The starting design was a 70-residue minibinder that sat against a Peptidase A2 domain-containing protein, pairing one of its strands with a target strand and laying an acidic loop beside a patch of basic residues.

Target sequence: MILFRYKKEEGESGSIVKRPVADVFLKSIDGPWIEFHPYIDSGADLTMIPLSLGKLLGFKKRDGKIKRIGGISGSAPVIFVRGQIKIGDYQFSIRLAWCQTENVPPLLGRADIFDQFDIIFKQTEELILFEKRKLKQA

Starting design: NRRGRRRAVVVFPPVVVEQDGERRQALQTEFMPAGVAPDDVDDDDAFYILPLAEDRPLLDRLIAEYLSLN

Computed backbone of the complex, before any changes:
Amino acid sequence: MILFRYKKEEGESGSIVKRPVADVFLKSIDGPWIEFHPYIDSGADLTMIPLSLGKLLGFKKRDGKIKRIGGISGSAPVIFVRGQIKIGDYQFSIRLAWCQTENVPPLLGRADIFDQFDIIFKQTEELILFEKRKLKQA
Amino acid sequence: NRRGRRRAVVVFPPVVVEQDGERRQALQTEFMPAGVAPDDVDDDDAFYILPLAEDRPLLDRLIAEYLSLN
Repeated sequence: MILFRYKKEEGESGSIVKRPVADVFLKSIDGPWIEFHPYIDSGADLTMIPLSLGKLLGFKKRDGKIKRIGGISGSAPVIFVRGQIKIGDYQFSIRLAWCQTENVPPLLGRADIFDQFDIIFKQTEELILFEKRKLKQA
Repeated sequence: NRRGRRRAVVVFPPVVVEQDGERRQALQTEFMPAGVAPDDVDDDDAFYILPLAEDRPLLDRLIAEYLSLN
């Protein structure tokens, strides 16, 4: 069982909000695992990383074509790539939306991740639990 | 120098890295052309290194050498 903590941040209205954040690693192509702190976002199809993190991981603009993914606040230009993620002691391949701008929140999305873990949000306790899914036979 | 463009270096806040089961702090460092927005830098015009924070003196020497070519 893997535990993460909510972070208290100033929200858009100026009030303090509690946001669920994971502490995870992405594998750089020719180097170490690099930690990042995405918001855990069940509303996001894909894990999203900002421009600088993708560059640091070794991704290049020539690795794909720029496509736009939309949200309420507008569209973001991205390149779709694959990376290796480590959550706790579990490492596996995931799809990434590598945003071509820096001004985006890093997000931990559903694809390739939410099938691996049951995710329990305990907001009153300010905890998030990741429990690795196991095959269950009755 | 790429065709008369001056050189710049950006050192970002430390990140945690893990290699061989050990966690350390490293300095994300980008070597790139000056005067170009980060999202406008071509793949071949920049490179990135991730030295350990404990190796800052070596990093400072590399930065100085890179900038000396201006």

All structures and changes in binding described here were computed by a model that assessed predicted interfaces, and none was measured.

In the binder's second strand, Val16 and Glu18 formed backbone hydrogen bonds with target Glu35 and Trp33, respectively. Binder Gln28, Glu30, Tyr48 and Leu50 gathered around the target helix carrying Ser52, Lys55 and Leu56. The binder loop from Pro38 to Asp44 reached target Lys55, Lys60, Lys61 and Arg62.

The first mutant carried Asp43Asn. Binder Asp43 had touched target Lys60 and Lys61, hydrogen-bonded to the backbone of Lys61 and Arg62, and formed a salt bridge with Arg62. The mutant ranked far lower than the start and could not be placed reliably on the target. Asparagine is close to aspartate in size, so the loss probably reflected the missing charge or altered hydrogen bonding.

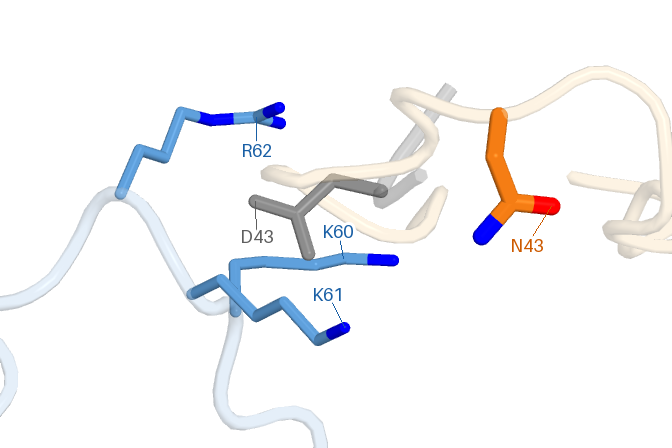
Asp43Asn overlaid on the earlier pose near target Lys60, Lys61 and Arg62, with the old side chain gray, the new one orange and target residues blue. Each close-up shows one of several predicted models, with close polar atoms joined by dashes; the text follows the consensus of the predictions, so the two can differ.

Phe12Tyr added a hydroxyl to a binder loop residue that had no consistent contact with the target. Predicted affinity was essentially unchanged, and phenylalanine stayed. The tyrosine touched target Ser52, apparently to little benefit.

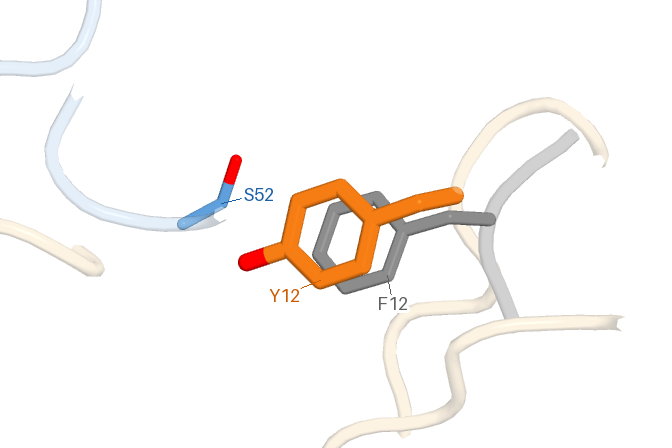
Phe12Tyr beside target Ser52.

Tyr48Val altered the binder's fifth strand, where the tyrosine had lain against target Lys55 and hydrogen-bonded to it. Predicted affinity increased greatly, making this the best design so far. Valine contacted target Leu56, and binder Phe12 and Gln28 settled against Ser52. Meanwhile, binder Pro38 lost its backbone hydrogen bond to Lys55, and binder Leu50 its contact with target Ile34. A compact nonpolar side chain may have seated the binder better against the helix, outweighing the bonds given up.

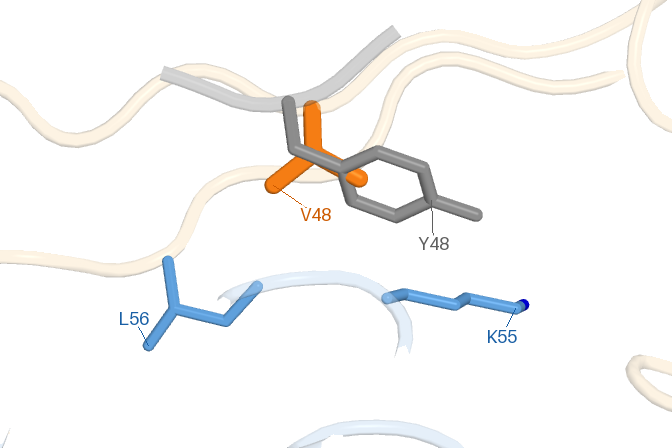
Tyr48Val with target Lys55 and Leu56.

With Val48 in place, Glu30Asp shortened the residue in the binder's fourth strand that had formed a salt bridge with target Lys55. This mutant ranked far lower, and its binding geometry was uncertain. The charge was the same, which suggests that the carboxylate needed glutamate's extra methylene group to reach the lysine.

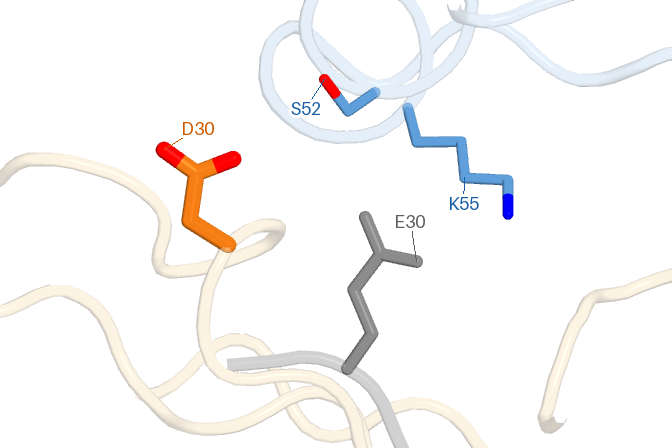
Glu30Asp superimposed on the earlier pose, with target Ser52 and Lys55.

Asp39Glu lengthened a binder loop residue whose backbone had hydrogen-bonded to target Lys61. The mutant ranked higher and became the best design so far, carrying Tyr48Val + Asp39Glu. Glu39 kept the backbone bond and added no contact, so the contacts did not explain the gain. The longer side chain may have placed its charge more favorably near the basic patch.

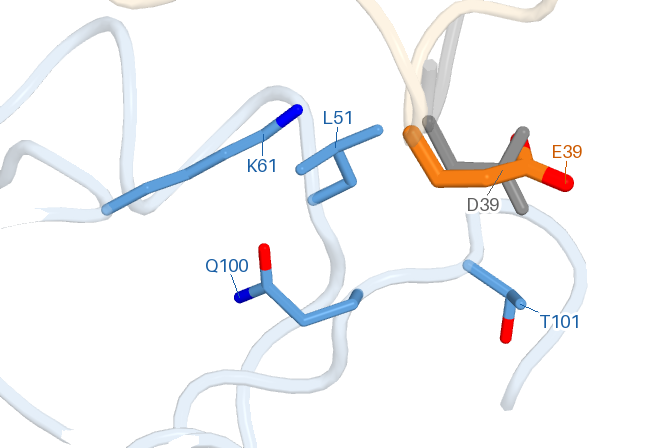
Asp39Glu among target Leu51, Lys61, Gln100 and Thr101.

Glu18Met changed the binder's paired strand. Besides its backbone bond to target Trp33, Glu18 had rested against Phe25 and formed a salt bridge with Lys86. Predicted affinity decreased sharply, and no dependable arrangement of the complex emerged. Methionine could in principle cover an aromatic ring, but it cannot pair with lysine's charge, the likely deficit here.

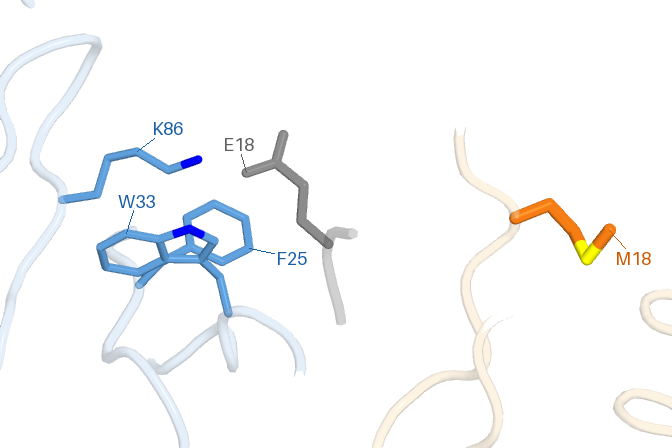
Glu18Met overlaid on the earlier pose, with target Phe25, Trp33 and Lys86.

Glu39Arg reversed the charge of the binder residue whose backbone bonded to target Lys61. The mutant ranked far below the best design so far, and the model could not settle on its placement. Repulsion between the arginine and the target's basic patch was a plausible cause.

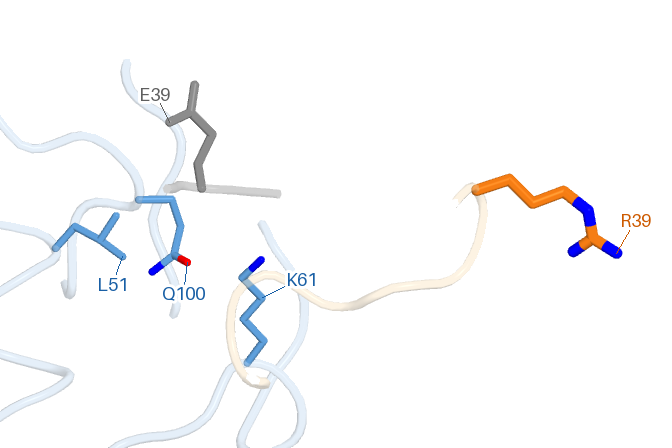
Glu39Arg superimposed on the earlier pose near target Leu51, Lys61 and Gln100.

Glu18Tyr put an aromatic ring at the binder position that had engaged target Phe25, Trp33 and Lys86. A large decrease in predicted affinity followed. The modelled complex was too uncertain to assign contacts, but any stacking with Phe25 seemingly could not make up for the salt bridge.

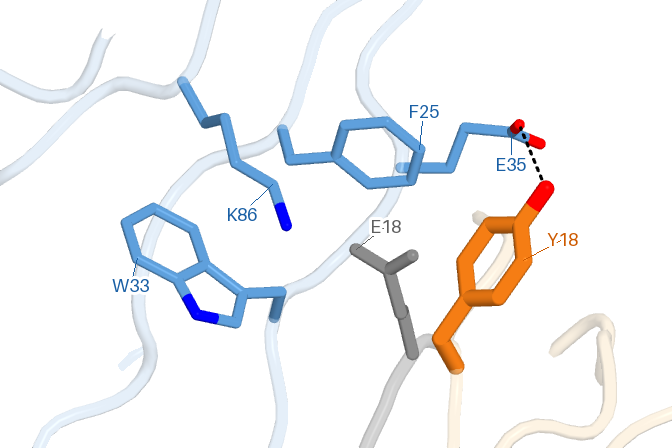
Glu18Tyr with target Phe25, Trp33, Glu35 and Lys86.

Asp42Gly removed the side chain of a residue in the binder's acidic loop that had made no persistent target contact. The mutant ranked lower. Glycine made none either, and neighboring Val41 lost its backbone hydrogen bond to target Lys61. The added flexibility may have loosened the loop, and the reduced negative charge may also have mattered.

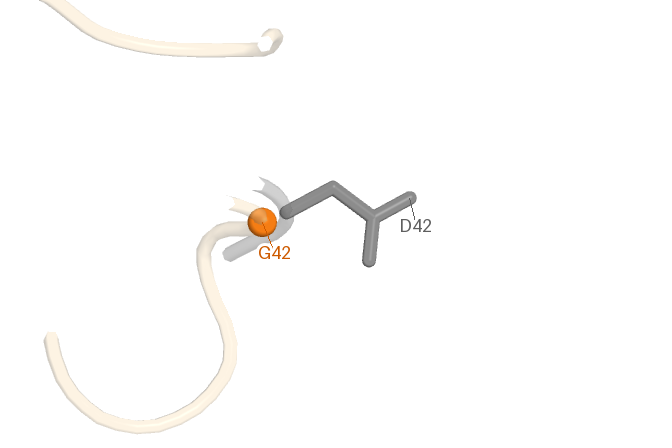
Asp42Gly, with no target residue near enough to be drawn.

Phe12Tyr was then made on the design carrying Val48 and Glu39, in which binder Phe12 already touched target Ser52. The ranking stayed about level, and the replacement was not kept. Tyrosine preserved that contact and binder Glu30 gained close contact with target Lys55, but the hydroxyl again appeared to contribute little.

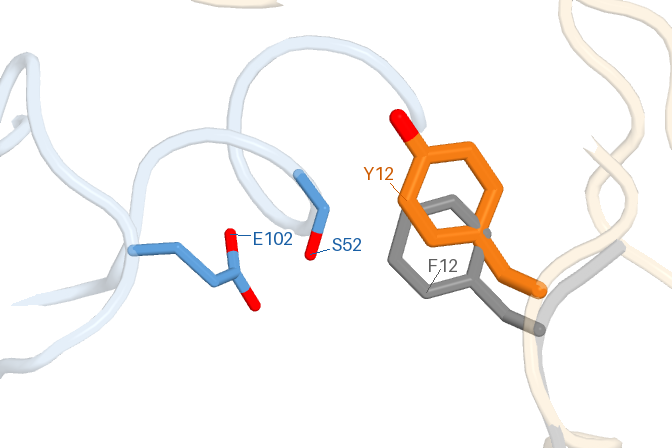
Phe12Tyr with target Ser52 and Glu102.

Val17Ile enlarged a residue in the binder's paired strand that had leaned on target Pro32. Predicted affinity hardly moved, so valine was retained. Isoleucine met the same proline, suggesting that the site tolerated an extra carbon without making use of it.

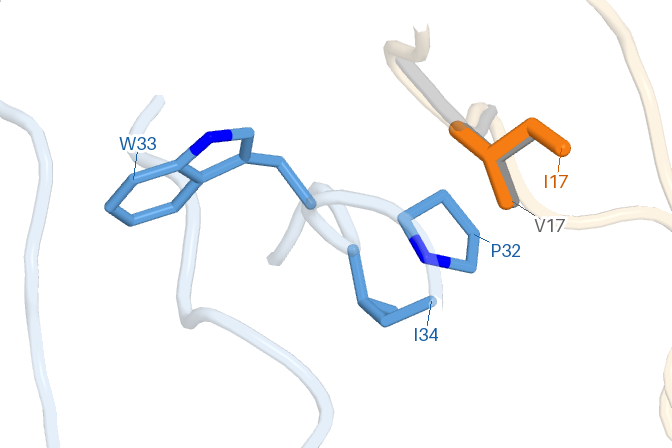
Val17Ile beside target Pro32, Trp33 and Ile34.

Val17Met placed a longer, unbranched side chain at the same contact with target Pro32. It ranked far lower, with no trustworthy binding mode. Valine and isoleucine both branch at the beta carbon and favor strand geometry, so the more flexible methionine may have supported the strand pairing less well.

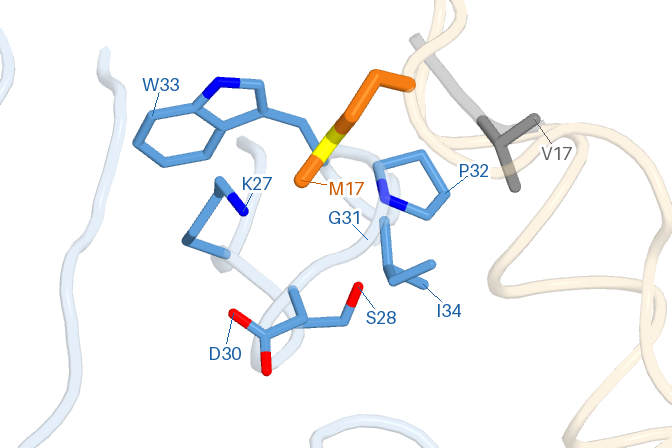
Val17Met overlaid on the earlier pose, with target residues including Pro32, Trp33 and Ile34.

Arg23Leu changed the binder's third strand, where arginine had lain against target Phe25. Predicted affinity decreased steeply, and the binder's position was left unresolved. Arginine can meet an aromatic ring with its long chain or its flat, charged tip, and leucine perhaps lacked the reach or the chemistry to substitute.

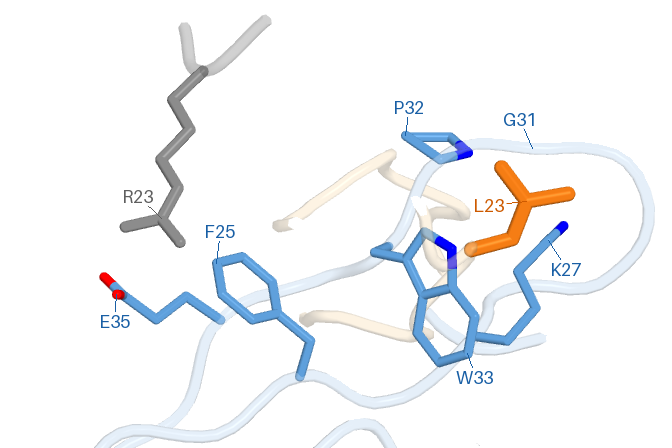
Arg23Leu superimposed on the earlier pose, with target residues including Phe25, Trp33 and Glu35.

Phe12Trp enlarged the binder ring that touched target Ser52. The mutant ranked lower. Tryptophan kept that contact and reached target Glu102, while binder Val15 gained contact with target Ile34 and Leu56, and binder Glu30 with Lys55. These additions did not account for the decrease, although accommodating the larger ring may have carried a cost.

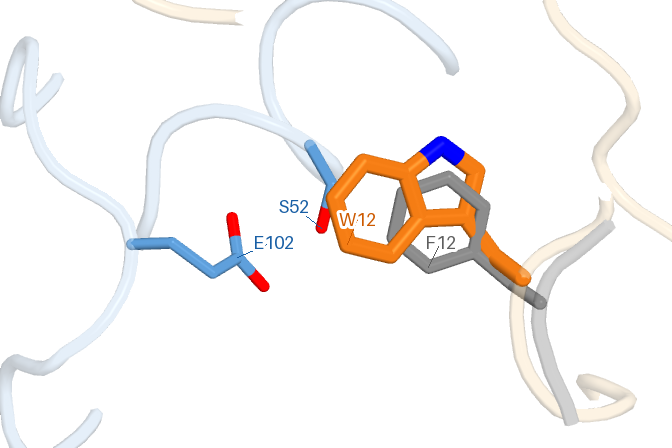
Phe12Trp with target Ser52 and Glu102.

Val48His introduced a polar ring where the binder's valine by then touched both target Lys55 and Leu56. Predicted affinity decreased. Histidine lay against Lys55 and hydrogen-bonded to its backbone, but did not contact Leu56. The original tyrosine had likewise bonded to Lys55 and missed Leu56, so nonpolar contact with the leucine seemed more valuable here than a hydrogen bond.

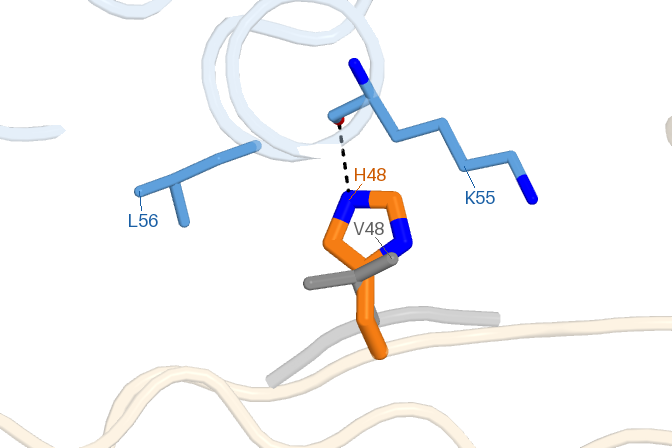
Val48His beside target Lys55 and Leu56.

Glu18Gln exchanged an acid for an amide at the binder position that touched target Phe25 and Trp33 and paired with Lys86. The mutant ranked far lower and had no well-defined place on the target. Because glutamine nearly preserves glutamate's shape, this result pointed to the charge more directly than methionine or tyrosine had.

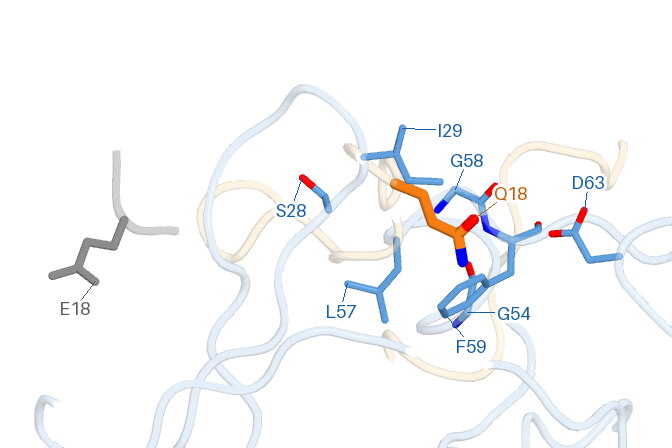
Glu18Gln overlaid on the earlier pose, with target residues including Ser28, Ile29, Leu57 and Phe59.

Glu39Asn put a shorter, neutral side chain on the binder residue bonded through its backbone to target Lys61. The decrease in predicted affinity was large. The backbone bond survived, leaving no explanation in the contacts. Taken with the aspartate and arginine variants, the result suggested that negative charge helped here through longer-range attraction.

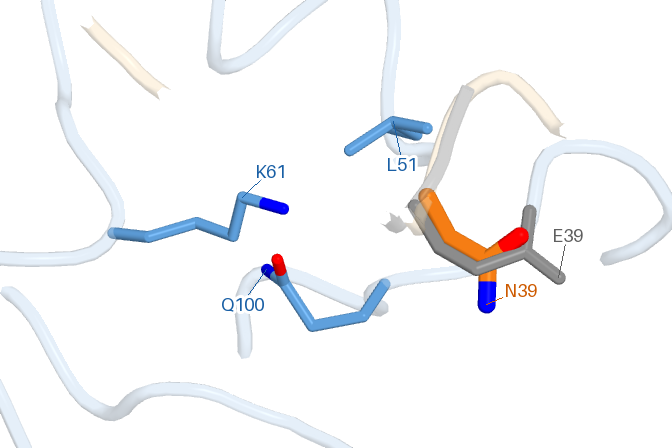
Glu39Asn near target Leu51, Lys61 and Gln100.

Asp43Asn was also made on the design carrying Val48 and Glu39. Here binder Asp43 touched target Lys60, Lys61 and Arg62, with the same hydrogen bonds and salt bridge as at the start. The mutant ranked far lower. Asn43 held no lasting contact, and binder Val41 lost its bond to Lys61, although binder Val16 and Val17 gained contact with target Phe25 and Ile34, respectively. The carboxylate probably anchored this part of the loop.

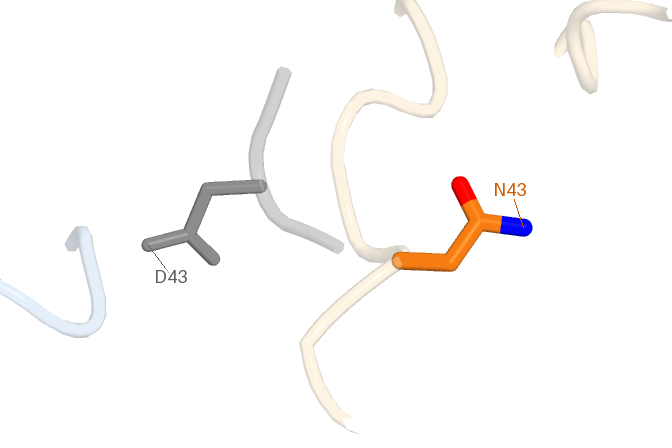
Asp43Asn, with the earlier binder overlaid on the new pose and no target residue near enough to be drawn.

The best design overall was Tyr48Val + Asp39Glu, which ranked far higher than the start and had a confidently predicted interface.

Final design: NRRGRRRAVVVFPPVVVEQDGERRQALQTEFMPAGVAPEDVDDDDAFVILPLAEDRPLLDRLIAEYLSLN

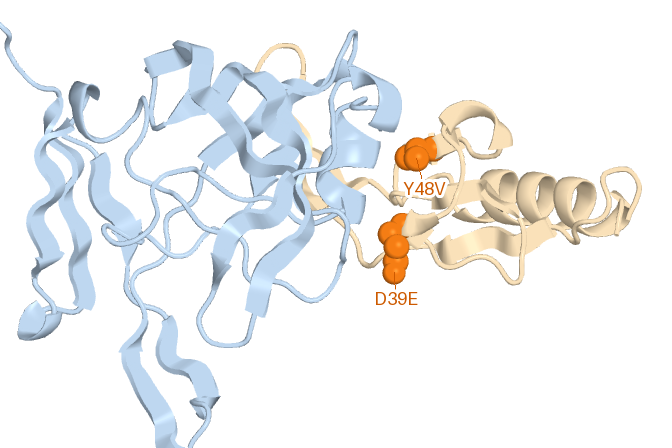
The whole final complex, with the target pale blue, the binder pale orange and the side chains from Tyr48Val + Asp39Glu as orange spheres.

The predictions favored a binder that paired its strand with target Trp33 and Glu35 and met the target's basic residues with well-placed acids. Binder Glu18 formed a salt bridge with Lys86, Glu30 with Lys55, and Asp43 and Asp44 with Arg62, though Asp44 was never varied. Glutamate was the preferred residue at binder position 39, near target Lys61. Away from the salt bridges, the predictions favored a small nonpolar side chain at position 48 against target Leu56, valine or isoleucine at 17 against Pro32, arginine at 23 against Phe25, and phenylalanine or tyrosine at 12 beside Ser52.

The changes to avoid in the binder, by the same predictions, were removing the negative charge at 18, 39 or 43, shortening the acid at 30, and placing glycine at 42. Polar rings at 48, methionine at 17, leucine at 23 and tryptophan at 12 were also disfavored.